# Antibody variants against an HdeA/HdeB family chaperone

The target was an HdeA/HdeB family chaperone from an unclassified Rhizobium.

Target sequence: MRKAIATLGFGILMAVSTQSHAEVLDMSTLKCSDTANWSEDEAGLVMFWMHGYYGGKAEDTRVDFDAITAVAGKLSEACAANPEVGLMTALKSVVGE

Starting Fv, numbered sequentially along each chain: VH: DVQLQESGPSLVKPSQTLSLTCSVTGDSPFHFLKSWIRKFPGNRLEYMGYVMFGDITFYNPSLKSRISITRDTSKNQYYLDLNSVTTEDTATYYCANSLLKYWGQGTLVTVSA VL: DIVLTQSPATLSVTPGNSVSLSCRASQSVGKYLHWYQQKSHESPRLLIKYASELESGIPSRFRGRGRGTRFRLSINSVETEDFGMYFCQQSLSLPSTFGGGTKLEIK

Backbone model:
Amino acid sequence: MRKAIATLGFGILMAVSTQSHAEVLDMSTLKCSDTANWSEDEAGLVMFWMHGYYGGKAEDTRVDFDAITAVAGKLSEACAANPEVGLMTALKSVVGE
Amino acid sequence: DVQLQESGPSLVKPSQTLSLTCSVTGDSPFHFLKSWIRKFPGNRLEYMGYVMFGDITFYNPSLKSRISITRDTSKNQYYLDLNSVTTEDTATYYCANSLLKYWGQGTLVTVSA
Amino acid sequence: DIVLTQSPATLSVTPGNSVSLSCRASQSVGKYLHWYQQKSHESPRLLIKYASELESGIPSRFRGRGRGTRFRLSINSVETEDFGMYFCQQSLSLPSTFGGGTKLEIK
């Protein structure tokens, strides 16, 4: 029940928000303030992408859920402090610790 | 302001299922993981498990066959079910966000015949 | 499971004096050690995160130190509002675990 409702709602909302453009998002275009209305699933998806992005640079094939959760918390704090900073800028600052 | 609040019965009989709800307001979507923790008489804290985005869960092995943690993000609610309770499960139950920064006020659940 | 051993179990202190609480981990947790205060009939309150980072809104008289297996929480010039239970918690390895607590009491 919840799964079906969430899937339908999520899919419909995403389709409506993407007008005539291809489904490509350049993460460098986002600001911290753009994340304010994200669902937990959208935030989690981006954090998994980030983990793969930095892991791929190091050819690291492991997924570390504790690390992902810790970085997400740090990113949330950084973004709350500086809502107009670029999301990738904030992310880079917290990944390095 | 971030608020978490536990709700559910305060008295449960042995062998029944303990079911609790955590209602969340004001938390960041980047705190996409919600945990359940309990405090036994005598001040011992036990981490029970979590649910996170994609309905990915972790359960403490001490509880693995008895515990279920689920969520309904459209309601910002997170649920704990603990099956086959005994008096040893008498505790104050807390929900908390990612990194355990914000906690609910806790709800005492007594398991008694 | 990573066992966290807190000492002493009870610490009696006169307000104005300083105290130090110990937490020892059975194996390294790096810096993933956090400190909480819990007063009677309240939920735990995060004081220190990542061994030494003071949480926003927590008085600067609280200080965390340590890395690996040995950690300390210091309270400089204890105030009457500081009495209660103190717990350490590790977040490196699942399941996350808590220490047995130190009771800080007036005397």
């Amino acid at each position: 029940m919840r799964k079906a409702i969430a899937t339908l709602g999520f899919g419909i909302l995403m389709a409506v928000s993407t007008q005539s453009h291809a489904e490509v998002l350049d993460m460098s275009t986002l600001k911290c303030s753009d994340t304010a209305n994200w669902s937990e699933d959208e935030a989690g998806l981006v954090m998994f992408w980030m983990h793969g992005y930095y892991g791929g640079k190091a050819e690291d094939t492991r997924v570390d859920f504790d690390a992902i959760t810790a970085v997400a918390g740090k990113l949330s704090e950084a973004c709350a402090a500086n809502p107009e900073v670029g999301l990738m800028t904030a992310l880079k600052s917290v990944v390095g610790e | 302001d971030v608020q978490l609040q536990e709700s559910g019965p305060s008295l449960v009989k042995p062998s029944q299922t303990l079911s609790l709800t955590c209602s969340v307001t004001g938390d960041s979507p980047f705190h996409f993981l919600k945990s359940w923790i309990r405090k036994f008489p005598g001040n011992r804290l036990e981490y029970m498990g979590y649910v996170m985005f994609g309905d990915i869960t972790f359960y403490n092995p001490s509880l693995k066959s008895r515990i279920s943690i689920t969520r309904d993000t459209s309601k910002n609610q997170y649920y704990l079910d603990l099956n086959s309770v005994t008096t040893e499960d008498t505790a104050t139950y807390y929900c908390a966000n990612s990194l355990l920064k914000y906690w609910g006020q806790g709800t005492l659940v007594t398991v008694s015949a | 499971d990573i066992v966290l051993t807190q000492s002493p179990a009870t610490l009696s202190v006169t307000p104005g004096n300083s105290v130090s609480l110990s937490c020892r981990a059975s194996q390294s947790v790096g810096k993933y050690l956090h400190w909480y205060q819990q007063k009677s009939h309240e939920s735990p309150r995060l004081l220190i995160k990542y061994a030494s980072e003071l949480e926003s809104g927590i008085p600067s008289r609280f200080r965390g130190r340590g890395r690996g297996t040995r950690f300390r929480l210091s309270i400089n010039s204890v105030e009457t509002e500081d009495f209660g239970m103190y717990f350490c918690q590790q977040s490196l390895s699942l399941p996350s675990t808590f220490g047995g607590g130190t009771k800080l009491e007036i005397k």

All structures and outcomes are model predictions rather than measurements, and real binding may differ.

## The heavy loops and neighboring light positions

The first variant combined heavy P29Y with light K31R and Y50W. Heavy P29 had rested on target W38 and light Y50 on target K74, while light K31 had no stable contact. These mutations were expected to weaken the complex, and the starting design remained the current lead. The model could not place the variant reliably, leaving the cause unresolved.

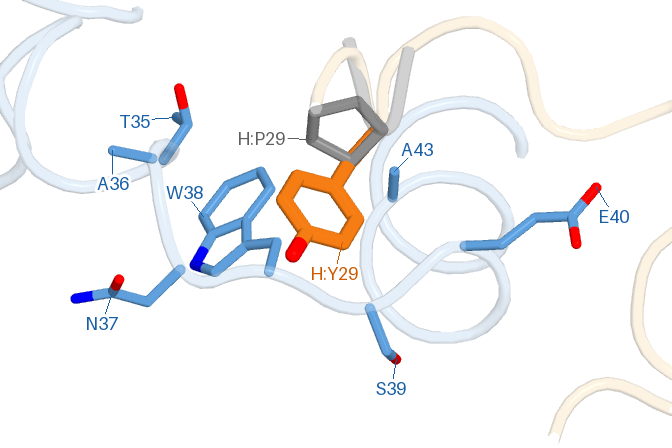
Heavy P29Y near target W38 and E40, with the old side chain gray, the new one orange and target residues blue. These views use one predicted model apiece and draw its polar contacts as dashes; a bond that most other predictions lack is treated as absent in the text.

Heavy G54K and K101N replaced residues that grazed target D41 and E77, respectively. Predicted binding held about steady, and neither was kept. Heavy K54 lay against D41 with a backbone hydrogen bond, while N101 made no lasting contact. A lysine beside this acidic residue formed no salt bridge.

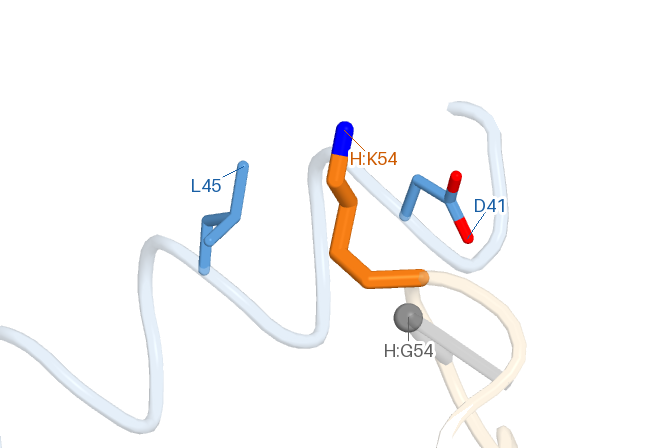
Heavy G54K beside target D41 and L45.

Heavy F32V came with light K31Y and S91G. Heavy F32 had covered target E40, A43, G44, M47 and A72; light S91 skimmed target D66, and K31 was free. All told, the variant was predicted to bind more weakly. No dependable pose emerged, though valine may be too short to fill the ring's space.

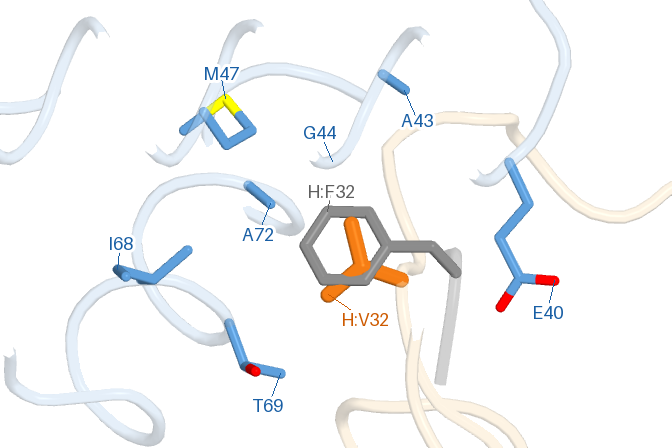
Heavy F32V among target E40, A43, G44, M47 and A72.

Heavy F53T, G54N and S98K changed a ring lying on target D41, G44 and F48, and residues brushing target D41 and T69. The modelled interaction suffered, and the variant was dropped. Its placement was uncertain, so lost aromatic packing was only one possible explanation.

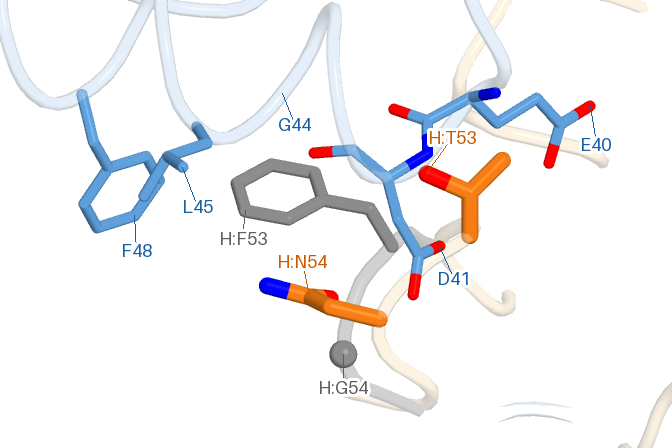
Heavy F53T and G54N, overlaid on the earlier pose, near target D41, G44 and F48.

Heavy F30W was paired with light S91R. Heavy F30 had nestled among target T35, W38, A43, M47, A72 and L75, and light S91 at the edge of target D66. The predicted affinity exceeded that of the current lead, and both mutations were kept. Heavy W30 gave up A72 but reached target V46, S76 and L87, while light R91 found no stable partner. The larger ring plausibly filled this mostly nonpolar pocket better, although it was not tested alone.

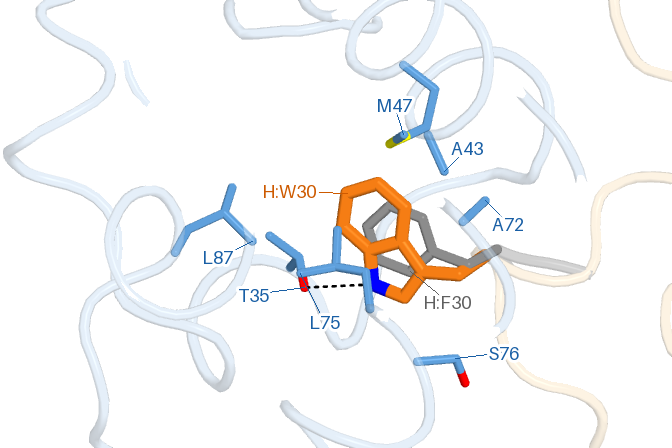
Heavy F30W among target T35, M47, L75, S76 and L87.

Heavy M52L and L99A altered residues then resting on target F65 and G73, respectively. Introducing them gave tighter predicted binding, and this variant became the current lead. Heavy L52 stayed on F65 and A99 lost steady contact. Heavy F53 also reached F65, and heavy K34 regained a salt bridge to target E40 lost in the previous step. Either mutation might have let the loops settle better.

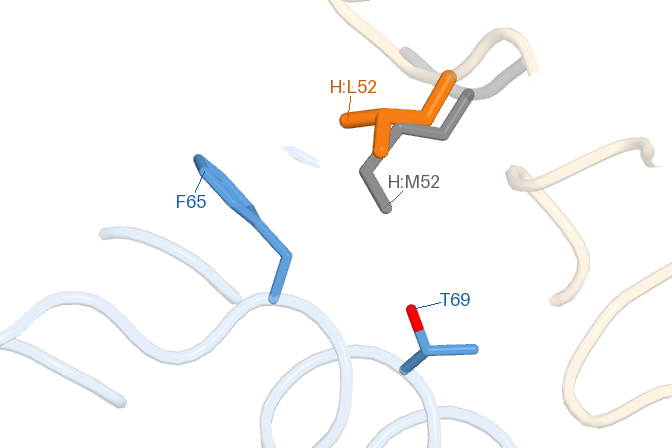
Heavy M52L near target F65 and T69.

Heavy F53V, alone, replaced the ring spanning target D41, G44, F48 and F65. It was expected to weaken the complex and was not kept. Valine retained the other contacts but missed F65, suggesting that this position needs the reach of a larger side chain.

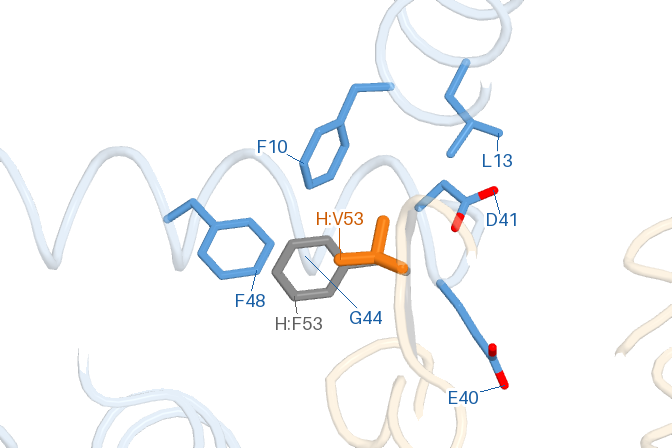
Heavy F53V near target D41, G44 and F48, with the old binder overlaid on the new pose.

## The light loops and the central helical face

Light G30D changed a glycine with no persistent target contact. Computed binding improved over the current lead, and the mutation was carried forward. The aspartate had no stable partner either, so contacts did not explain the gain.

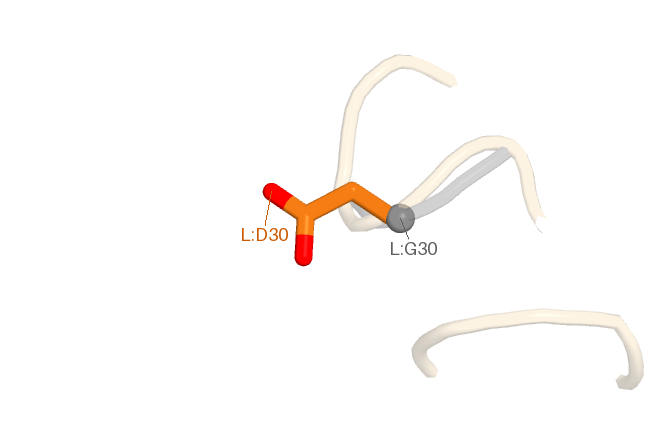
Light G30D, with the old binder overlaid on the new pose and no target residue close enough to draw.

Light Y50I and L94G replaced a tyrosine brushing target A70 and K74 and a leucine brushing target D66. All told, the variant was predicted to bind far more weakly. Neither new residue held a contact. Heavy D27 came close to the like-charged target E40, and heavy Y78 lost its hydrogen bond there. These peripheral light residues may help orient the heavy loops.

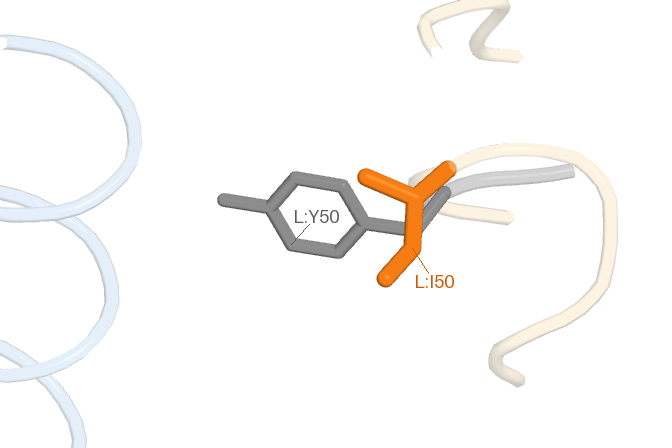
Light Y50I, with the old binder overlaid on the new pose and no target residue close enough to draw.

Heavy F32S was combined with heavy Y50T. F32 had spread over target E40, A43, G44, M47, I68, T69 and A72, whereas Y50 only grazed target F65 and D66. The predicted interaction suffered, and both were discarded. The pose moved, heavy S32 kept only E40, and T50 had no steady contact. A small polar side chain probably could not cover this largely nonpolar surface.

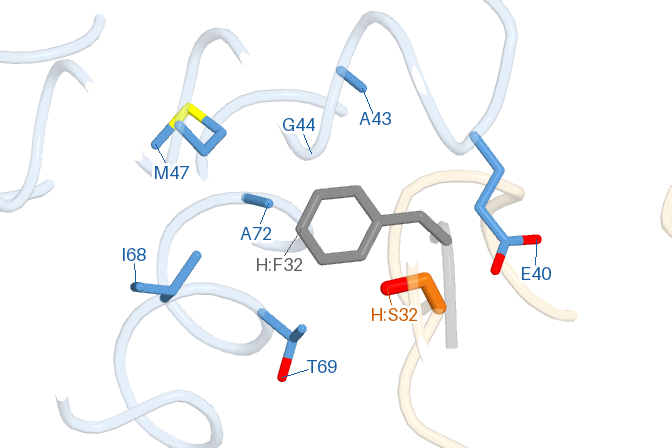
Heavy F32S facing target E40, M47, I68 and A72.

Heavy G54L replaced a glycine whose backbone hydrogen-bonded to target D41. Its predicted affinity trailed that of the current lead. Leucine kept the bond and added packing against target D41 and L45, but heavy S28 lost its hydrogen bond to target S76, and heavy W30 lost target V46 and L87. Those losses may have outweighed the local gain in this background.

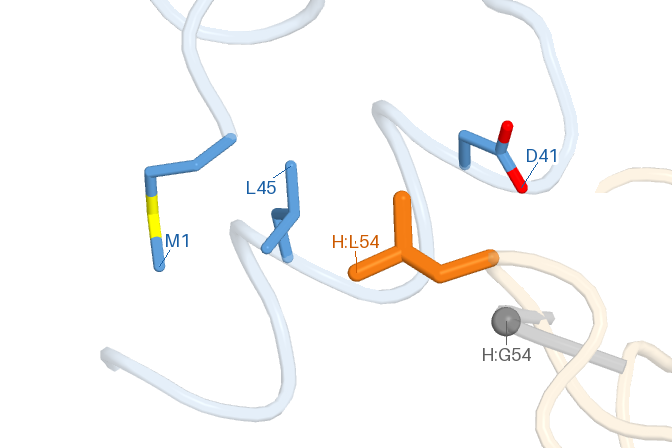
Heavy G54L near target D41 and L45.

Heavy F32T accompanied light K49R and Y50L. Heavy F32 had covered the patch around target M47, light K49 formed a salt bridge with target E77, and light Y50 skimmed target A70 and K74. Introducing these mutations gave much looser predicted binding. No trustworthy pose resulted, but the decline fitted the other variants that shrank heavy F32.

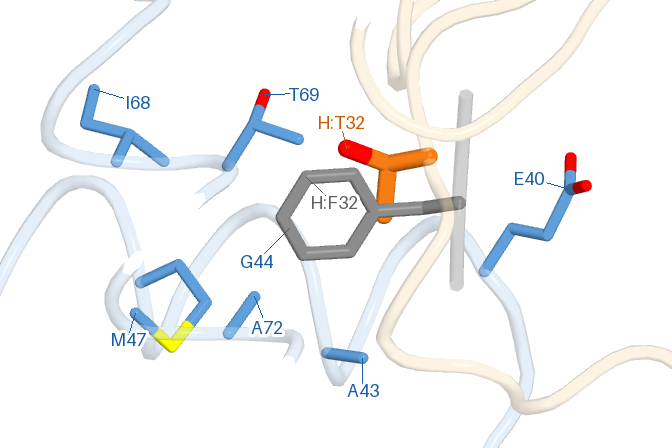
Heavy F32T among target A43, G44, M47, I68 and A72.

The next variant carried Y50I in both chains. The heavy tyrosine had brushed target F65 and D66, and the light one target A70 and K74. The pair was expected to weaken the complex and was set aside. In a shifted pose, heavy I50 leaned on F65 and light I50 lacked a stable contact. Heavy D27 again approached target E40, a possible source of repulsion.

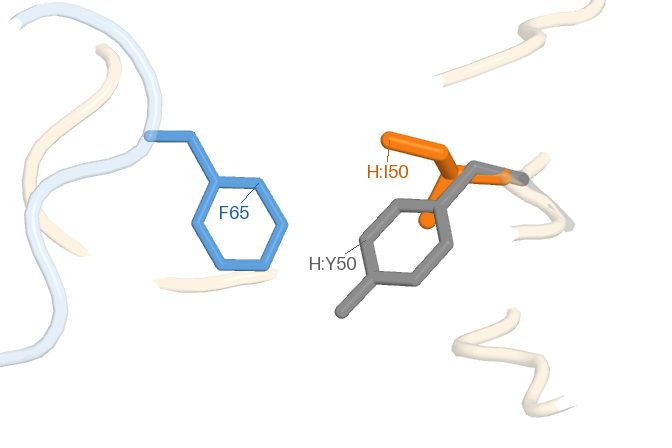
Heavy Y50I beside target F65, with the old binder overlaid on the new pose.

## The heavy CDR-H1 pocket and the charged rim

Heavy W30F and H31G changed the tryptophan in the pocket around target M47 and a histidine resting on target S76. Modelled binding deteriorated, and the current lead stood. Heavy F30 kept most pocket contacts but missed target V46 and L87, while G31 only brushed target E40. This was consistent with a preference for tryptophan, though glycine could also have loosened the loop.

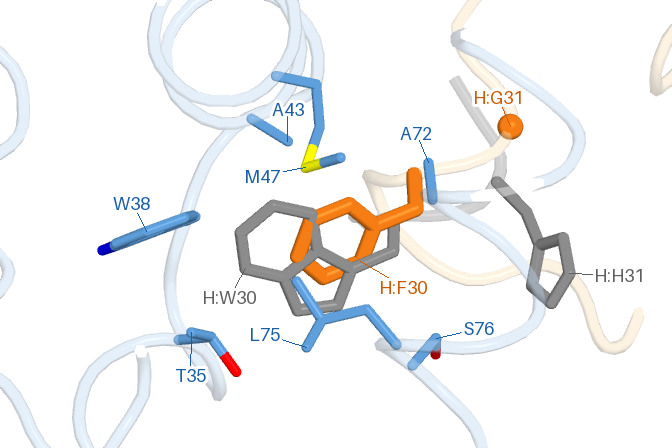
Heavy W30F and H31G near target W38, M47, L75 and S76.

Heavy W30Y, Y50F and F53L changed the pocket residue, the tyrosine grazing target F65 and D66, and the ring on target D41, G44, F48, F65 and I68. All told, the variant was predicted to bind far more weakly. The pose shifted, and heavy Y30 hydrogen-bonded to target T35 but lost target W38, V46, L75 and L87. Heavy F50 met F65, while L53 lost F65 and I68. The polar bond seemed a poor exchange for so much hydrophobic packing.

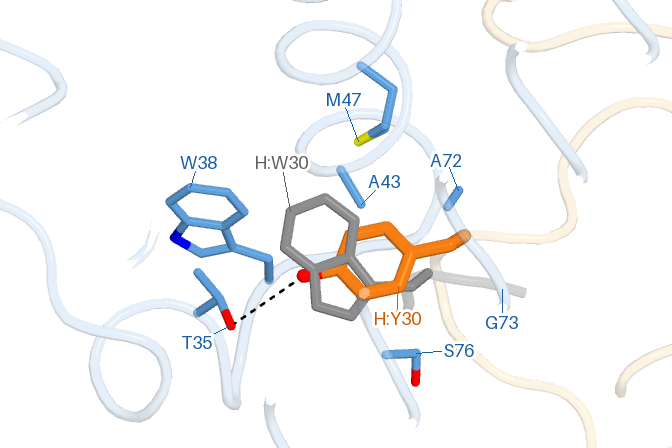
Heavy W30Y among target T35, W38, M47 and S76.

Heavy H31P, K34R and G54L came together. H31 had touched target S76, K34 formed a salt bridge with target E40, and the G54 backbone bonded to target D41. The predicted interaction benefited, and all three were adopted. In a shifted pose, heavy P31 grazed target E40 and T69, R34 kept the salt bridge, and L54 kept the backbone bond while packing against target D41 and L45. Light D30 now paired with target R62. Since G54L alone had fared worse, the gain probably depended on proline stiffening the loop, arginine's longer reach, or both.

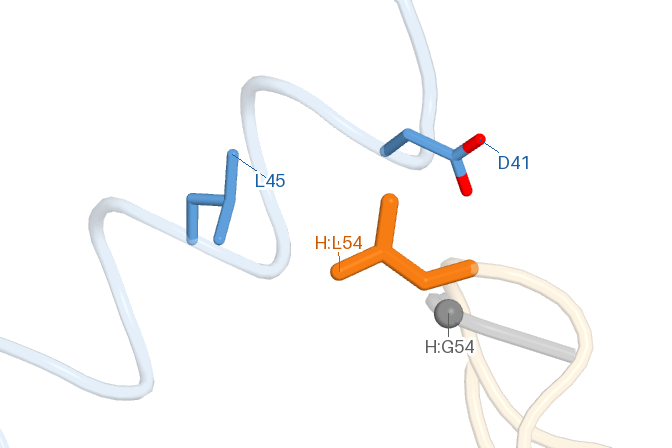
Heavy G54L beside target D41 and L45.

Heavy K101E and light Y32W changed a lysine without a stable contact and a tyrosine lying on target R62. The predicted affinity roughly equalled that of the current lead, and neither was kept. Light W32 retained R62 and added packing and a hydrogen bond with target D64, apparently to little benefit. Heavy E101 stayed unengaged.

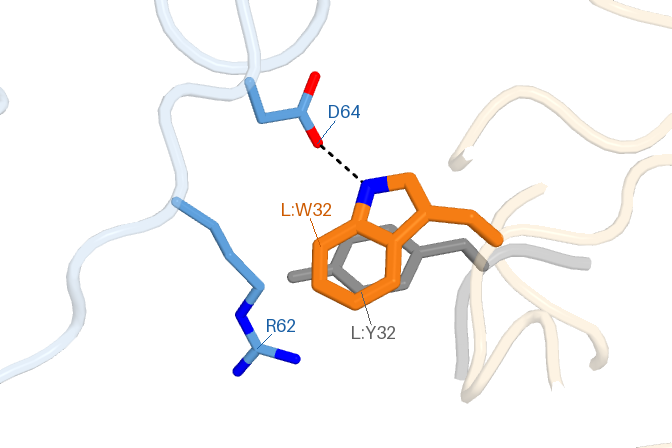
Light Y32W beside target R62 and D64.

Heavy K101E was then tried alone, at the same unengaged lysine. Introducing it left predicted binding about the same, and it was not retained. Glutamate again found no partner, although heavy S98 gained hydrogen bonds to target D66 and T69. Charge at this position seemed to matter little.

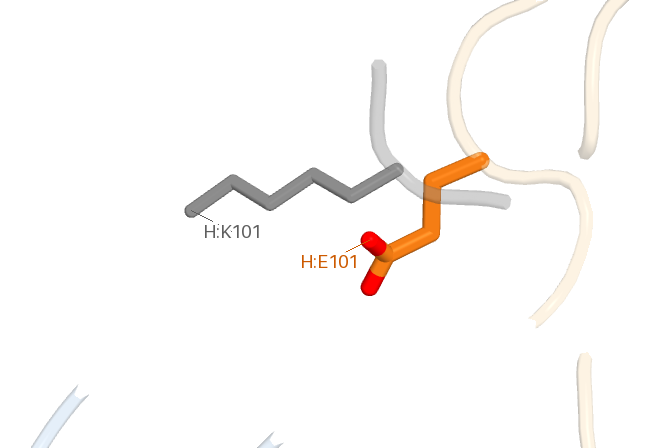
Heavy K101E, with no target residue close enough to draw.

## The assembled interface

The best design carried heavy F30W, H31P, K34R, M52L, G54L and L99A with light G30D and S91R. It was predicted to bind far better than the start, with moderate confidence in the interface.

Final sequences: VH: DVQLQESGPSLVKPSQTLSLTCSVTGDSPWPFLRSWIRKFPGNRLEYMGYVLFLDITFYNPSLKSRISITRDTSKNQYYLDLNSVTTEDTATYYCANSALKYWGQGTLVTVSA VL: DIVLTQSPATLSVTPGNSVSLSCRASQSVDKYLHWYQQKSHESPRLLIKYASELESGIPSRFRGRGRGTRFRLSINSVETEDFGMYFCQQRLSLPSTFGGGTKLEIK

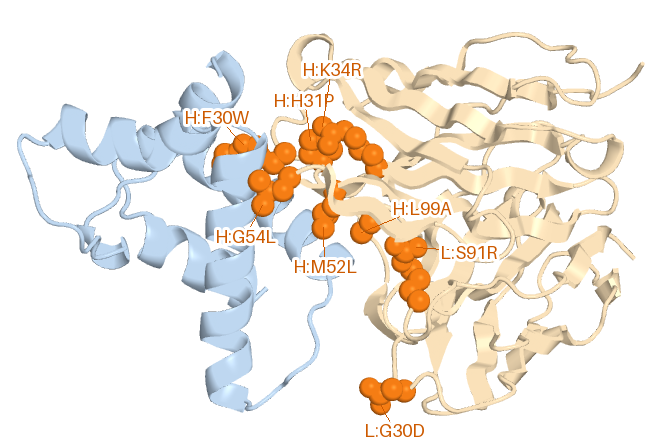
The final complex, with the target pale blue, the binder pale orange and mutated side chains as orange spheres.

The predictions favored large aromatic side chains on the target's helical face: tryptophan at heavy 30 against target T35, W38, A43, A72 and S76, phenylalanine at heavy 32 over target M47 and I68, and phenylalanine at heavy 53 beside heavy L52 on target F65. Leucine at heavy 54 was favored only alongside heavy P31 and R34.

Around this core, the preferred design matched charges. Heavy R34 paired with target E40, heavy R71 with target E40 and D41, light R91 with target D66, and light D30 with target R62. Light Y50 hydrogen-bonded to target D64.

The predictions argued against shrinking heavy 30, 32 or 53, replacing light Y50, or bringing heavy D27 near target E40, although most of that evidence came from combined mutations. Extra contacts at the rim did not by themselves mean tighter predicted binding.